Fitting a nanobody to a bacterial cytidyltransferase-like protein

The chemical problem at this site was one of mixed character. Along a few strands and the neighbouring loops and helices, hydrocarbon side chains lay among acids, lysines and exposed backbone. A binder had to cover the greasy parts without taking water from a polar group and leaving it unpartnered.

The target was a bacterial cytidyltransferase-like protein, or possibly one domain of it: MIVYTGGTFDLFHVGHVELLKKCKELGEVVVSVNTDEFVLQYKGLKPNVCLEHRIEVLLACRYVDKVIVNEGGKDSKPAILCVKPDIIVVGDDWAPPKNYLKQLSVTQQWLDEHNIKLMFVPYCKKTSSSKIRASCEK

The binder began as this 118-residue nanobody: QVKLEESGGGLVQAGGSLRLSCAASGSVDDIAAIGWFRQAPGKEREFVADINTFNDKTYYADSVKGRFTIYRDNYKNTVYLQMNSLKPEDTAVYYCNAKMWYRPISYWGQGTQVTVSS

In silico complex, binder last:
């Protein structure tokens, strides 16, 4: 079973590890990593860690089997089609009432047509990239 | 680095068949997906089909579904595009493309011409 999960994974922390561990319980884990340019457009700031280093940190995680770069920006379909996963795991970097399908720029019909299951997992709130950055700015 | 070498193009009458080949060499273990794009004169390059190296799942553009089949040789790092029921609209230069793990980069072949006469 091939498991896909996407995100920025900036300032890699235990919340990321717990998400990836959940993914690894399901099968082989492919992480799709957002580019610096997309994060700048989406959040107004570049990640604290550059793409190359974020990839290297992810590959050092025992729960990550492969990494691919999300080159579609907010449209996740190019990266998903490149991987052709059996299941997509969406981490809880969301606050309600976000629509997970809209975040991926897909529909349930599109997922069904490609035989892809969608799983939602609660994101660990023990830490975040924002909390880490704020601590460093003091 | 990945090097892609296409072959199998040519001239064929409408309704005919061709099989394209794409042989990959170099860092082939790092290929995430490999497949085909095409470009007709005066048009933009468009996706045709690809295959994921991780699970051999395939994806096809709507315009070729049911007529084209992509598959790979597990032993030779070669991907094939079997093109059946060819139409004049399929006339294009066909390019092999390999998308990579770990990097925002893909590799392209030099292209092979497919011409379908009516």
């Amino acid at each position: 079973m091939i498991v896909y999960t996407g995100g920025t994974f900036d300032l890699f922390h235990v919340g990321h590890v717990e998400l990836l561990k959940k993914c690894k319980e399901l099968g082989e884990v492919v992480v799709s990593v957002n580019t610096d340019e997309f994060v700048l457009q989406y959040k107004g700031l570049k990640p604290n860690v550059c793409l190359e280093h974020r990839i290297e940190v992810l590959l050092a995680c025992r729960y990550v089997d492969k990494v691919i770069v999300n080159e579609g920006g907010k449209d996740s379909k190019p990266a998903i089609l490149c991987v052709k996963p059996d299941i997509i795991v969406v981490g809880d970097d969301w606050a309600p009432p976000k629509n997970y399908l809209k975040q991926l720029s897909v529909t349930q019909q599109w997922l069904d047509e490609h035989n892809i299951k969608l799983m939602f997992v609660p994101y660990c709130k023990k830490t975040s990239s924002s909390k880490i950055r704020a601590s460093c700015e003091k | 680095q990945v090097k892609l070498e296409e072959s199998g193009g040519g001239l064929v009458q409408a309704g005919g068949s061709l099989r394209l080949s794409c042989a990959a060499s170099g860092s082939v273990d790092d290929i995430a997906a490999i497949g085909w794009f095409r470009q007709a004169p005066g048009k933009e390059r468009e996706f045709v089909a690809d295959i994921n190296t991780f699970n051999d799942k395939t994806y096809y553009a709507d315009s070729v579904k049911g007529r084209f089949t992509i598959y790979r040789d597990n032993y030779k790092n070669t991907v094939y595009l079997q093109m059946n029921s060819l139409k004049p609209e399929d006339t294009a230069v066909y390019y092999c493309n390999a998308k990579m793990w770990y990097r925002p980069i893909s590799y392209w072949g030099q292209g092979t011409q497919v011409t379908v006469s009516s």

All structures and outcomes here were computed, and none was checked by experiment. Numbering runs sequentially along each chain, rather than by an antibody scheme.

Two binder loops made the starting interface. In CDR2, Asp50 and Lys57 formed salt bridges with target Lys84 and Asp86, while Asn52 and Asn55 hydrogen-bonded to nearby target backbone. In CDR3, Trp101 lay against target Val30, Lys66 and Ile68, and Tyr102 paired its backbone with that of target Val67. A script chose the replacements, always applying them to the binder in the best design so far.

The first step, p.Phe54Gln, was predicted to bind more tightly than the starting design. The phenyl ring in CDR2 had rested on target Ile2, Glu28, Val30 and Lys66. Glutamine kept only the packing on Ile2, but added a hydrogen bond to Glu28. Giving that carboxylate a partner was probably worth more than the lost nonpolar contact. The replacement was carried forward.

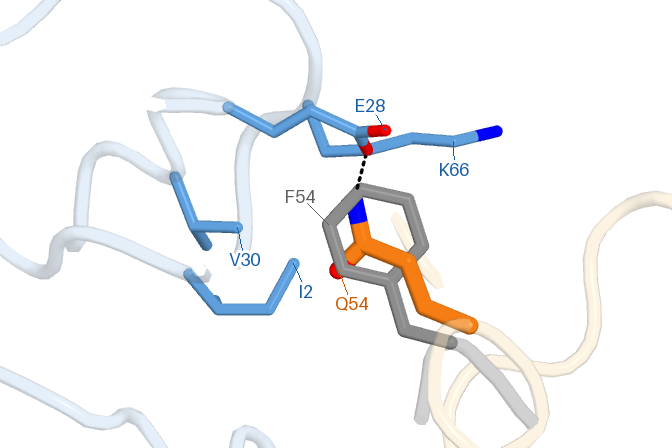
The p.Phe54Gln replacement near target Ile2, Glu28, Val30 and Lys66, with the old side chain gray, the new one orange and target residues blue. These views use one predicted model apiece and draw its polar contacts as dashes; only those that persist from model to model count as bonds in the text.

Next came p.Arg103Glu, which scored far below the best design so far. This CDR3 arginine had only grazed target Val69, and glutamate did little more than brush Val69 and Glu71. Such faint contacts did not explain the loss, although an acid near Glu71 may have been repelled. Arg103 stayed.

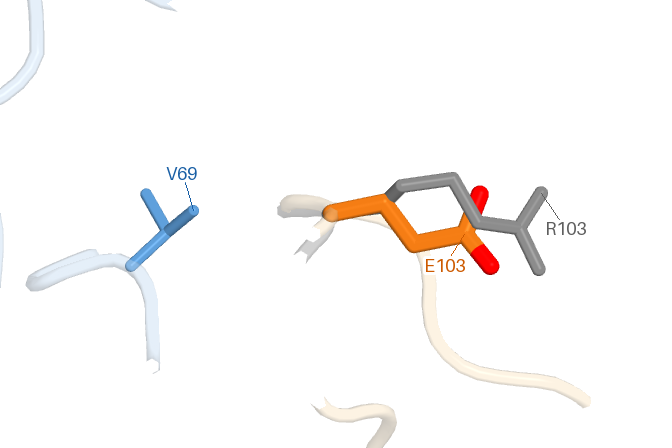
The p.Arg103Glu replacement beside target Val69.

The pair p.Asp50Gly and p.Pro104Tyr ranked much lower, and no reliable complex emerged. Glycine could not keep the salt bridge to target Lys84, while tyrosine put a large ring where proline had met target Val69 and Glu71. Either might have been responsible, and both were dropped.

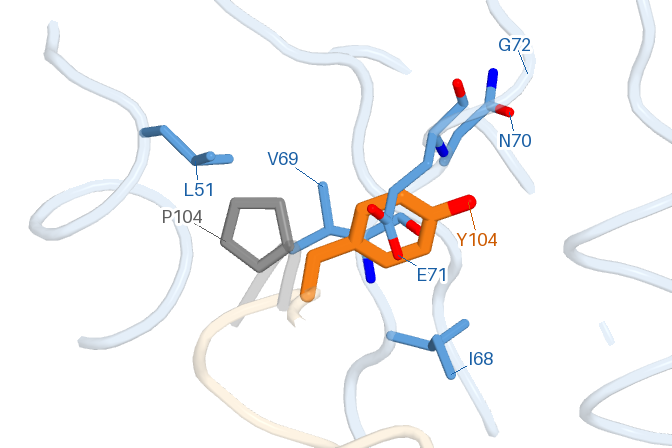
The p.Pro104Tyr replacement near target Val69 and Glu71, with the variant laid onto the earlier design's pose.

With p.Asn55Tyr, the change was predicted to be neutral. Tyrosine still touched target Ile2 but gave up the hydrogen bond to the backbone of target Lys84, which binder Lys57 now supplied. Binder Tyr59 also gained a hydrogen bond to target His114, while binder Asn52 lost its bond to the backbone of target Cys82. These exchanges apparently cancelled, and asparagine was retained.

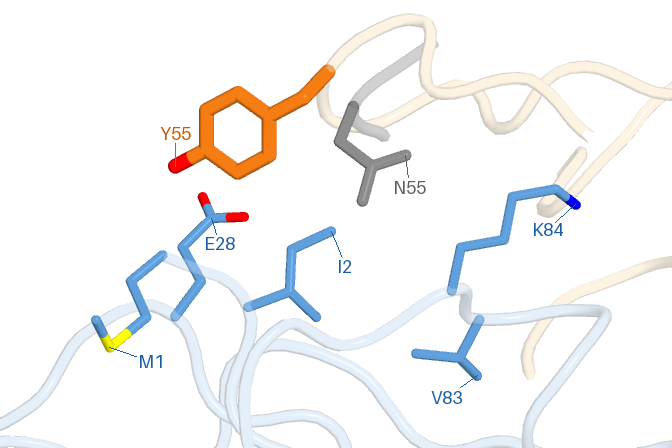
The p.Asn55Tyr replacement near target Ile2, Glu28 and Lys84.

The single replacement p.Pro104Phe was expected to reduce affinity sharply. The proline's contacts with target Val69 and Glu71 gave way to a model with no dependable placement of the binder. An aromatic ring here was thus damaging even with Asp50 intact, perhaps because it was too bulky and rigid to fit. It was discarded.

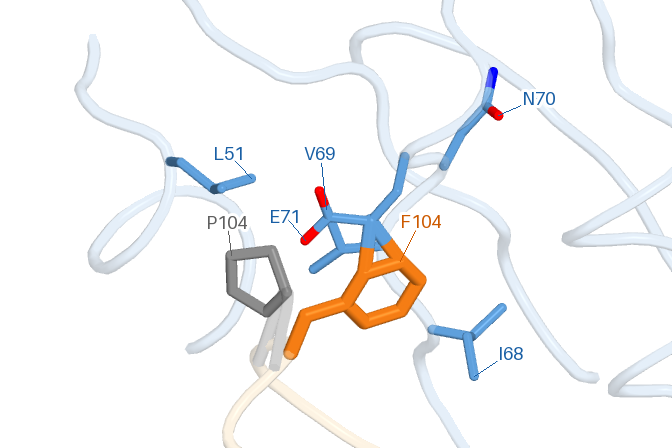
The p.Pro104Phe replacement near target Ile68, Val69 and Glu71.

Combining p.Asp50Gly with p.Tyr102Ile gave a design that scored far below the best so far. Besides its backbone pairing, Tyr102 had packed against target Leu59, Lys66 and Val67 and hydrogen-bonded to Lys66. With both that ring and the Asp50 salt bridge removed, the binder found no convincing position. The two effects could not be separated, and neither replacement was kept.

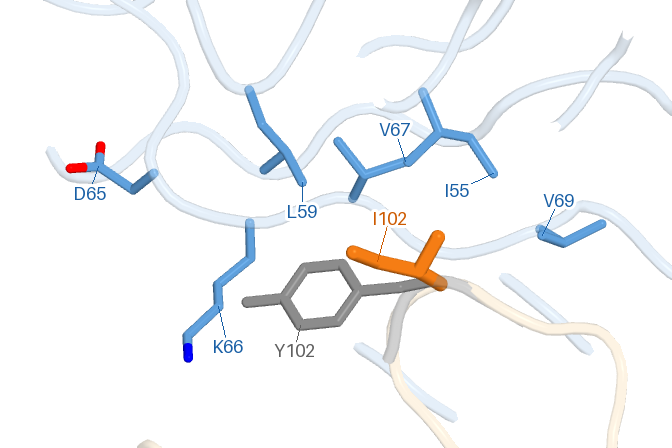
The p.Tyr102Ile replacement near target Leu59, Lys66 and Val67, with the variant laid onto the earlier design's pose.

Together, p.Asn55Gln and p.Thr58Arg were predicted to be beneficial. Gln55 stayed against target Ile2, the hydrogen bond to the backbone of target Lys84 passed to binder Lys57, and binder Asn52 let go of target Cys82. Arg58, like the threonine before it, hardly reached target Lys84. Much the same rearrangement had accompanied the neutral Tyr55, so the contacts left the gain unexplained, and neither replacement could be credited alone. Both entered the best design so far.

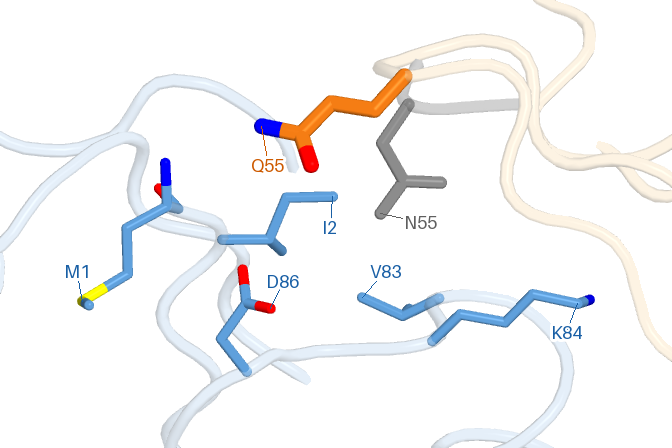
The p.Asn55Gln replacement near target Ile2, Lys84 and Asp86.

The step p.Pro104Leu ranked about level. Leucine left target Val69, kept Glu71 and reached Ile68, Pro78 and Cys82. Binder Tyr102 gained a backbone hydrogen bond with target Val69, and binder Arg103 settled against target Leu51. The loop evidently could accommodate a flexible aliphatic chain, but the added contacts brought no net benefit, so proline remained.

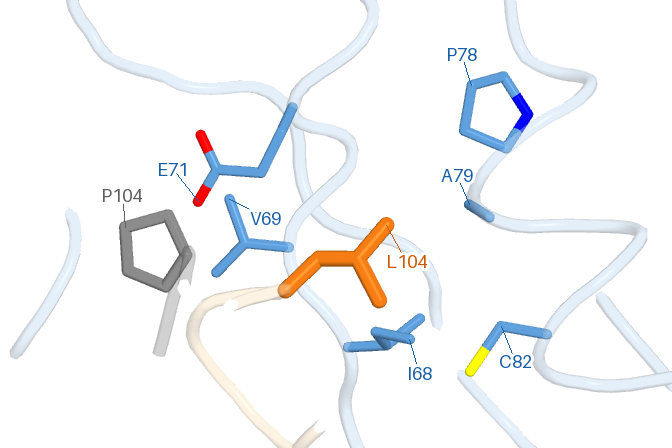
The p.Pro104Leu replacement among target Ile68, Glu71, Pro78 and Cys82, with the old binder laid onto the new pose.

When p.Asp50Ser was joined with p.Tyr102Leu, the design was predicted to bind much more weakly, and its docking became uncertain. Serine offered target Lys84 no negative charge, and leucine had no hydroxyl to offer target Lys66. Again the cause could not be assigned, and the pair was set aside.

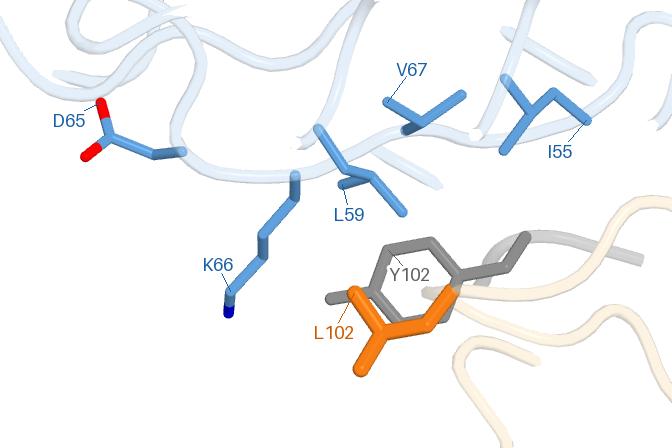
The p.Tyr102Leu replacement near target Leu59, Lys66 and Val67.

Two CDR3 replacements, p.Tyr102Ser and p.Pro104Ser, scored about the same as the best design so far. Ser102 lost the ring's packing and the hydrogen bond to target Lys66, yet kept its backbone pairing with target Val67. Ser104 traded proline's packing for a hydrogen bond to target Glu71, which may have compensated. The tyrosine ring was therefore dispensable, at least in this combination. Neither serine was adopted.

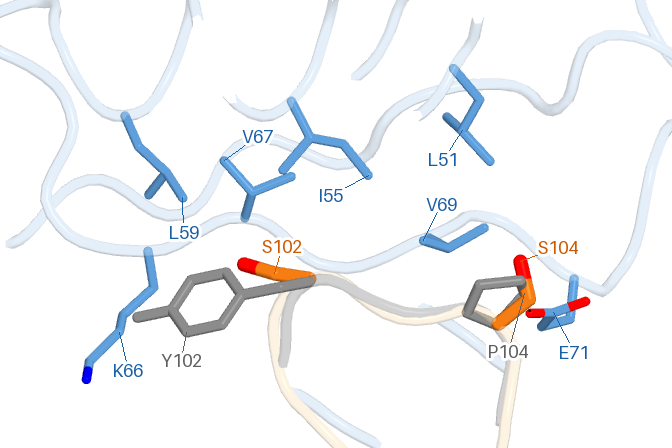
The p.Tyr102Ser and p.Pro104Ser replacements near target Lys66, Val67, Val69 and Glu71.

The replacement p.Gln55Val was predicted to be strongly deleterious. Glutamine had leaned on target Ile2, seemingly a natural partner for valine, yet no trustworthy complex was obtained. Asparagine, tyrosine and glutamine had all been accommodated here, and each had a polar group and no branch at the beta carbon. Valine may have lacked that polarity or strained the loop. Gln55 stayed.

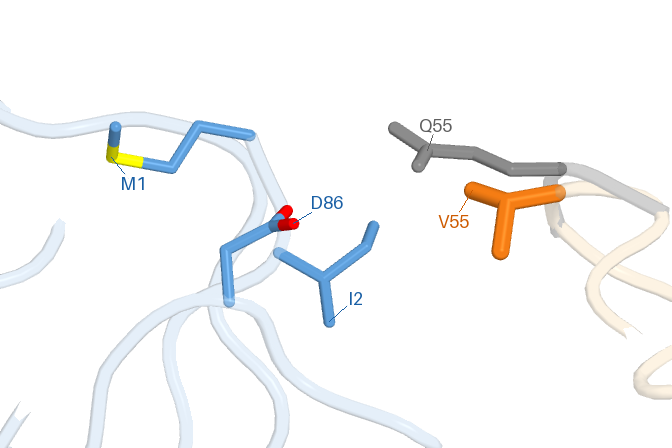
The p.Gln55Val replacement near target Met1, Ile2 and Asp86.

A step pairing p.Asp50Thr with p.Tyr102Val ranked far lower and was rejected. The model could not place the binder with confidence once the salt bridge to target Lys84 and the ring against target Leu59 were gone. Since position 102 had tolerated serine, suspicion fell on the loss of Asp50, but that residue was never replaced alone.

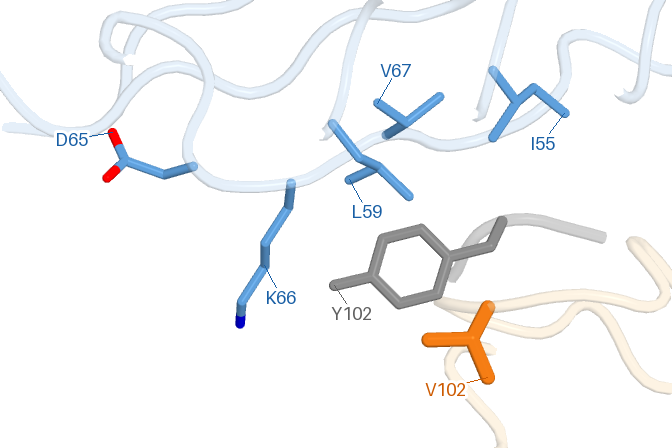
The p.Tyr102Val replacement near target Leu59, Lys66 and Val67.

Introducing p.Lys99Arg and p.Ile105Tyr was expected to reduce affinity greatly, and left the binding mode unresolved. Lys99 had packed against target Cys82, whereas Ile105 had scarcely met target Glu71. Both new side chains were larger and might have crowded CDR3, though the contacts could not show this. Neither was carried forward.

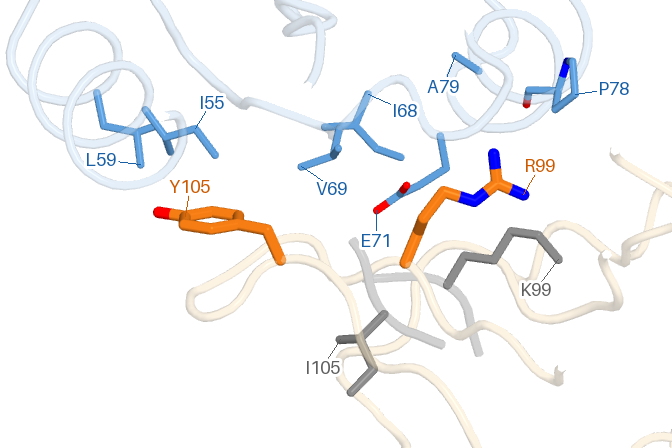
The p.Lys99Arg and p.Ile105Tyr replacements near target Ile68, Glu71 and Pro78.

The p.Gln54Trp variant scored below the best design so far. Tryptophan preserved the contact with target Ile2 and a hydrogen bond to Glu28, and also spread across Glu28, Val30, Asp65 and Lys66. As with the original phenylalanine, wider coverage did not help, possibly because a large ring shielded charged groups from water. Glutamine was kept.

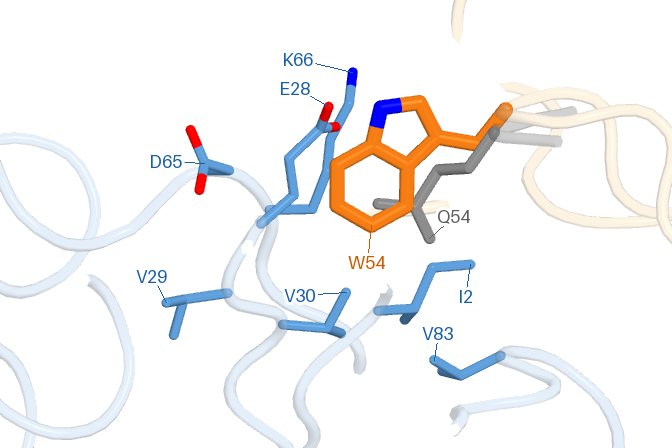
The p.Gln54Trp replacement near target Ile2, Glu28, Val30, Asp65 and Lys66.

For p.Tyr102Asp, binding was predicted to be far weaker, with no credible arrangement of the two proteins. Losing the ring seemed an insufficient reason, given the serine result. More plausibly, a carboxylate was costly to bury beside target Leu59 and Val67, even with Lys66 nearby. Tyr102 remained.

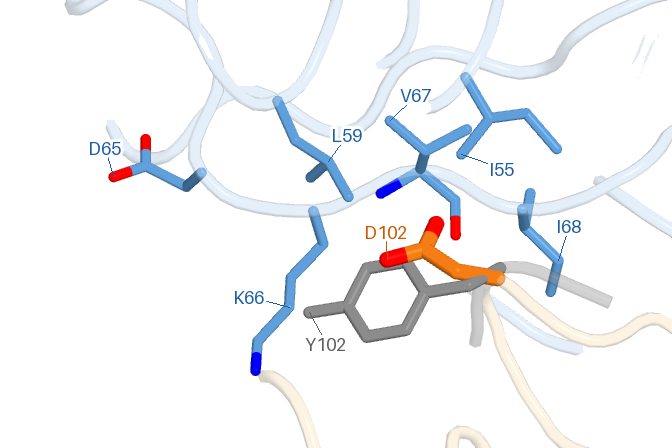
The p.Tyr102Asp replacement near target Leu59, Asp65, Lys66 and Val67, with the variant laid onto the earlier design's pose.

In CDR2, p.Tyr59Leu was expected to enhance affinity. By this stage the tyrosine lay against target Lys84 and His114, whereas leucine packed against target Leu81. One aliphatic side chain meeting another probably made the better fit, and this became the best design so far.

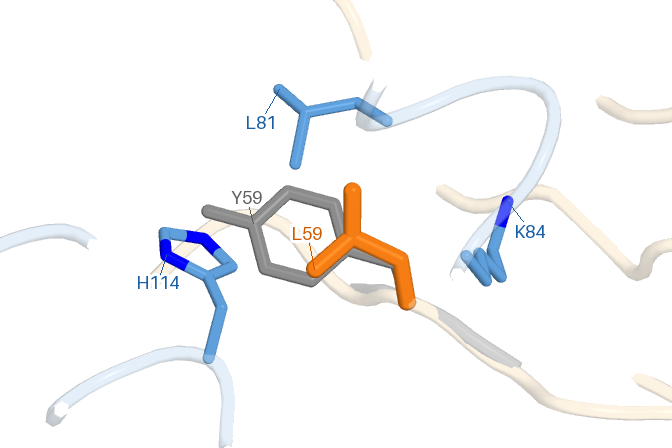
The p.Tyr59Leu replacement near target Leu81, Lys84 and His114.

The combination of p.Gln55Arg and p.Leu59Phe ranked much lower. Arg55 kept the contact with target Ile2 and formed a salt bridge to target Glu28, but binder Gln54 lost its hydrogen bond to that same acid. Phe59, meanwhile, touched target His114 instead of Leu81. The new salt bridge thus came at the apparent cost of two useful contacts, and which mattered more was unclear. Both replacements were dropped.

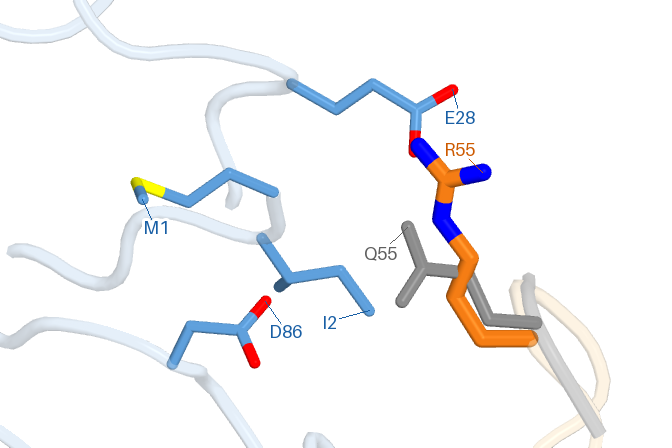
The p.Gln55Arg replacement near target Ile2, Glu28 and Asp86.

With p.Leu59Val, the design scored far below the best so far. Valine touched target Lys84 and no longer met Leu81. Hydrophobicity alone was evidently not enough, and the shorter side chain probably lacked the reach. Leucine stayed.

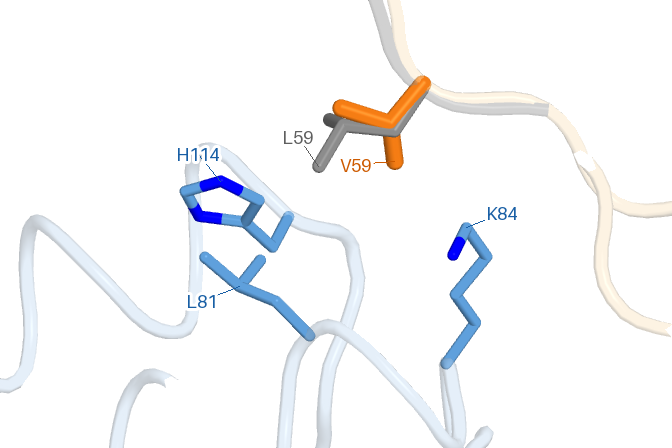
The p.Leu59Val replacement near target Leu81, Lys84 and His114.

The best design overall carried p.Phe54Gln, p.Asn55Gln, p.Thr58Arg and p.Tyr59Leu, all in CDR2. It ranked far above the starting nanobody, and its interface was modelled with confidence.

Its sequence was: QVKLEESGGGLVQAGGSLRLSCAASGSVDDIAAIGWFRQAPGKEREFVADINTQQDKRLYADSVKGRFTIYRDNYKNTVYLQMNSLKPEDTAVYYCNAKMWYRPISYWGQGTQVTVSS

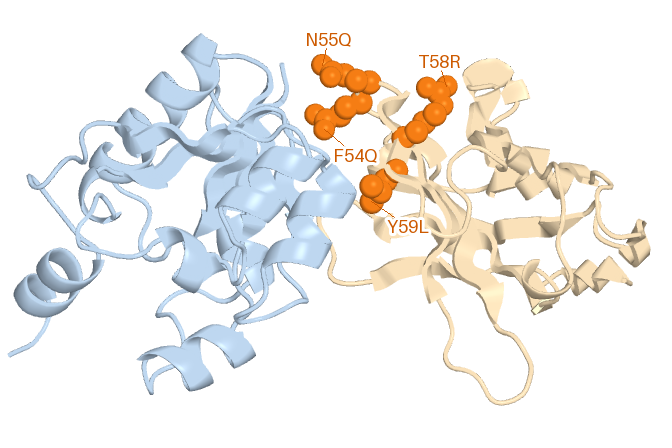
The whole final complex, with the target pale blue, the binder pale orange and the side chains that differ from the start as orange spheres.

What the predictions favored, then, was a close chemical match more than broad coverage. In CDR2, that meant glutamine at 54 to hydrogen-bond with target Glu28, and leucine at 59 to reach target Leu81. Position 55 preferred a side chain with an uncharged polar group against target Ile2, best of all glutamine accompanied by Arg58. Asp50 and Lys57 supplied the charges complementary to target Lys84 and Asp86, although the case for Asp50 rested on paired replacements and Lys57 was never varied.

In CDR3, the favored designs kept Lys99 against target Cys82, the untested Trp101 over target Val30, Lys66 and Ile68, and the backbone of residue 102 paired with target Val67. Position 104 accepted proline or leucine, or serine alongside Ser102. The predictions argued against aromatic rings at 54 and 104, valine at 55 or 59, and acids at 102 or 103.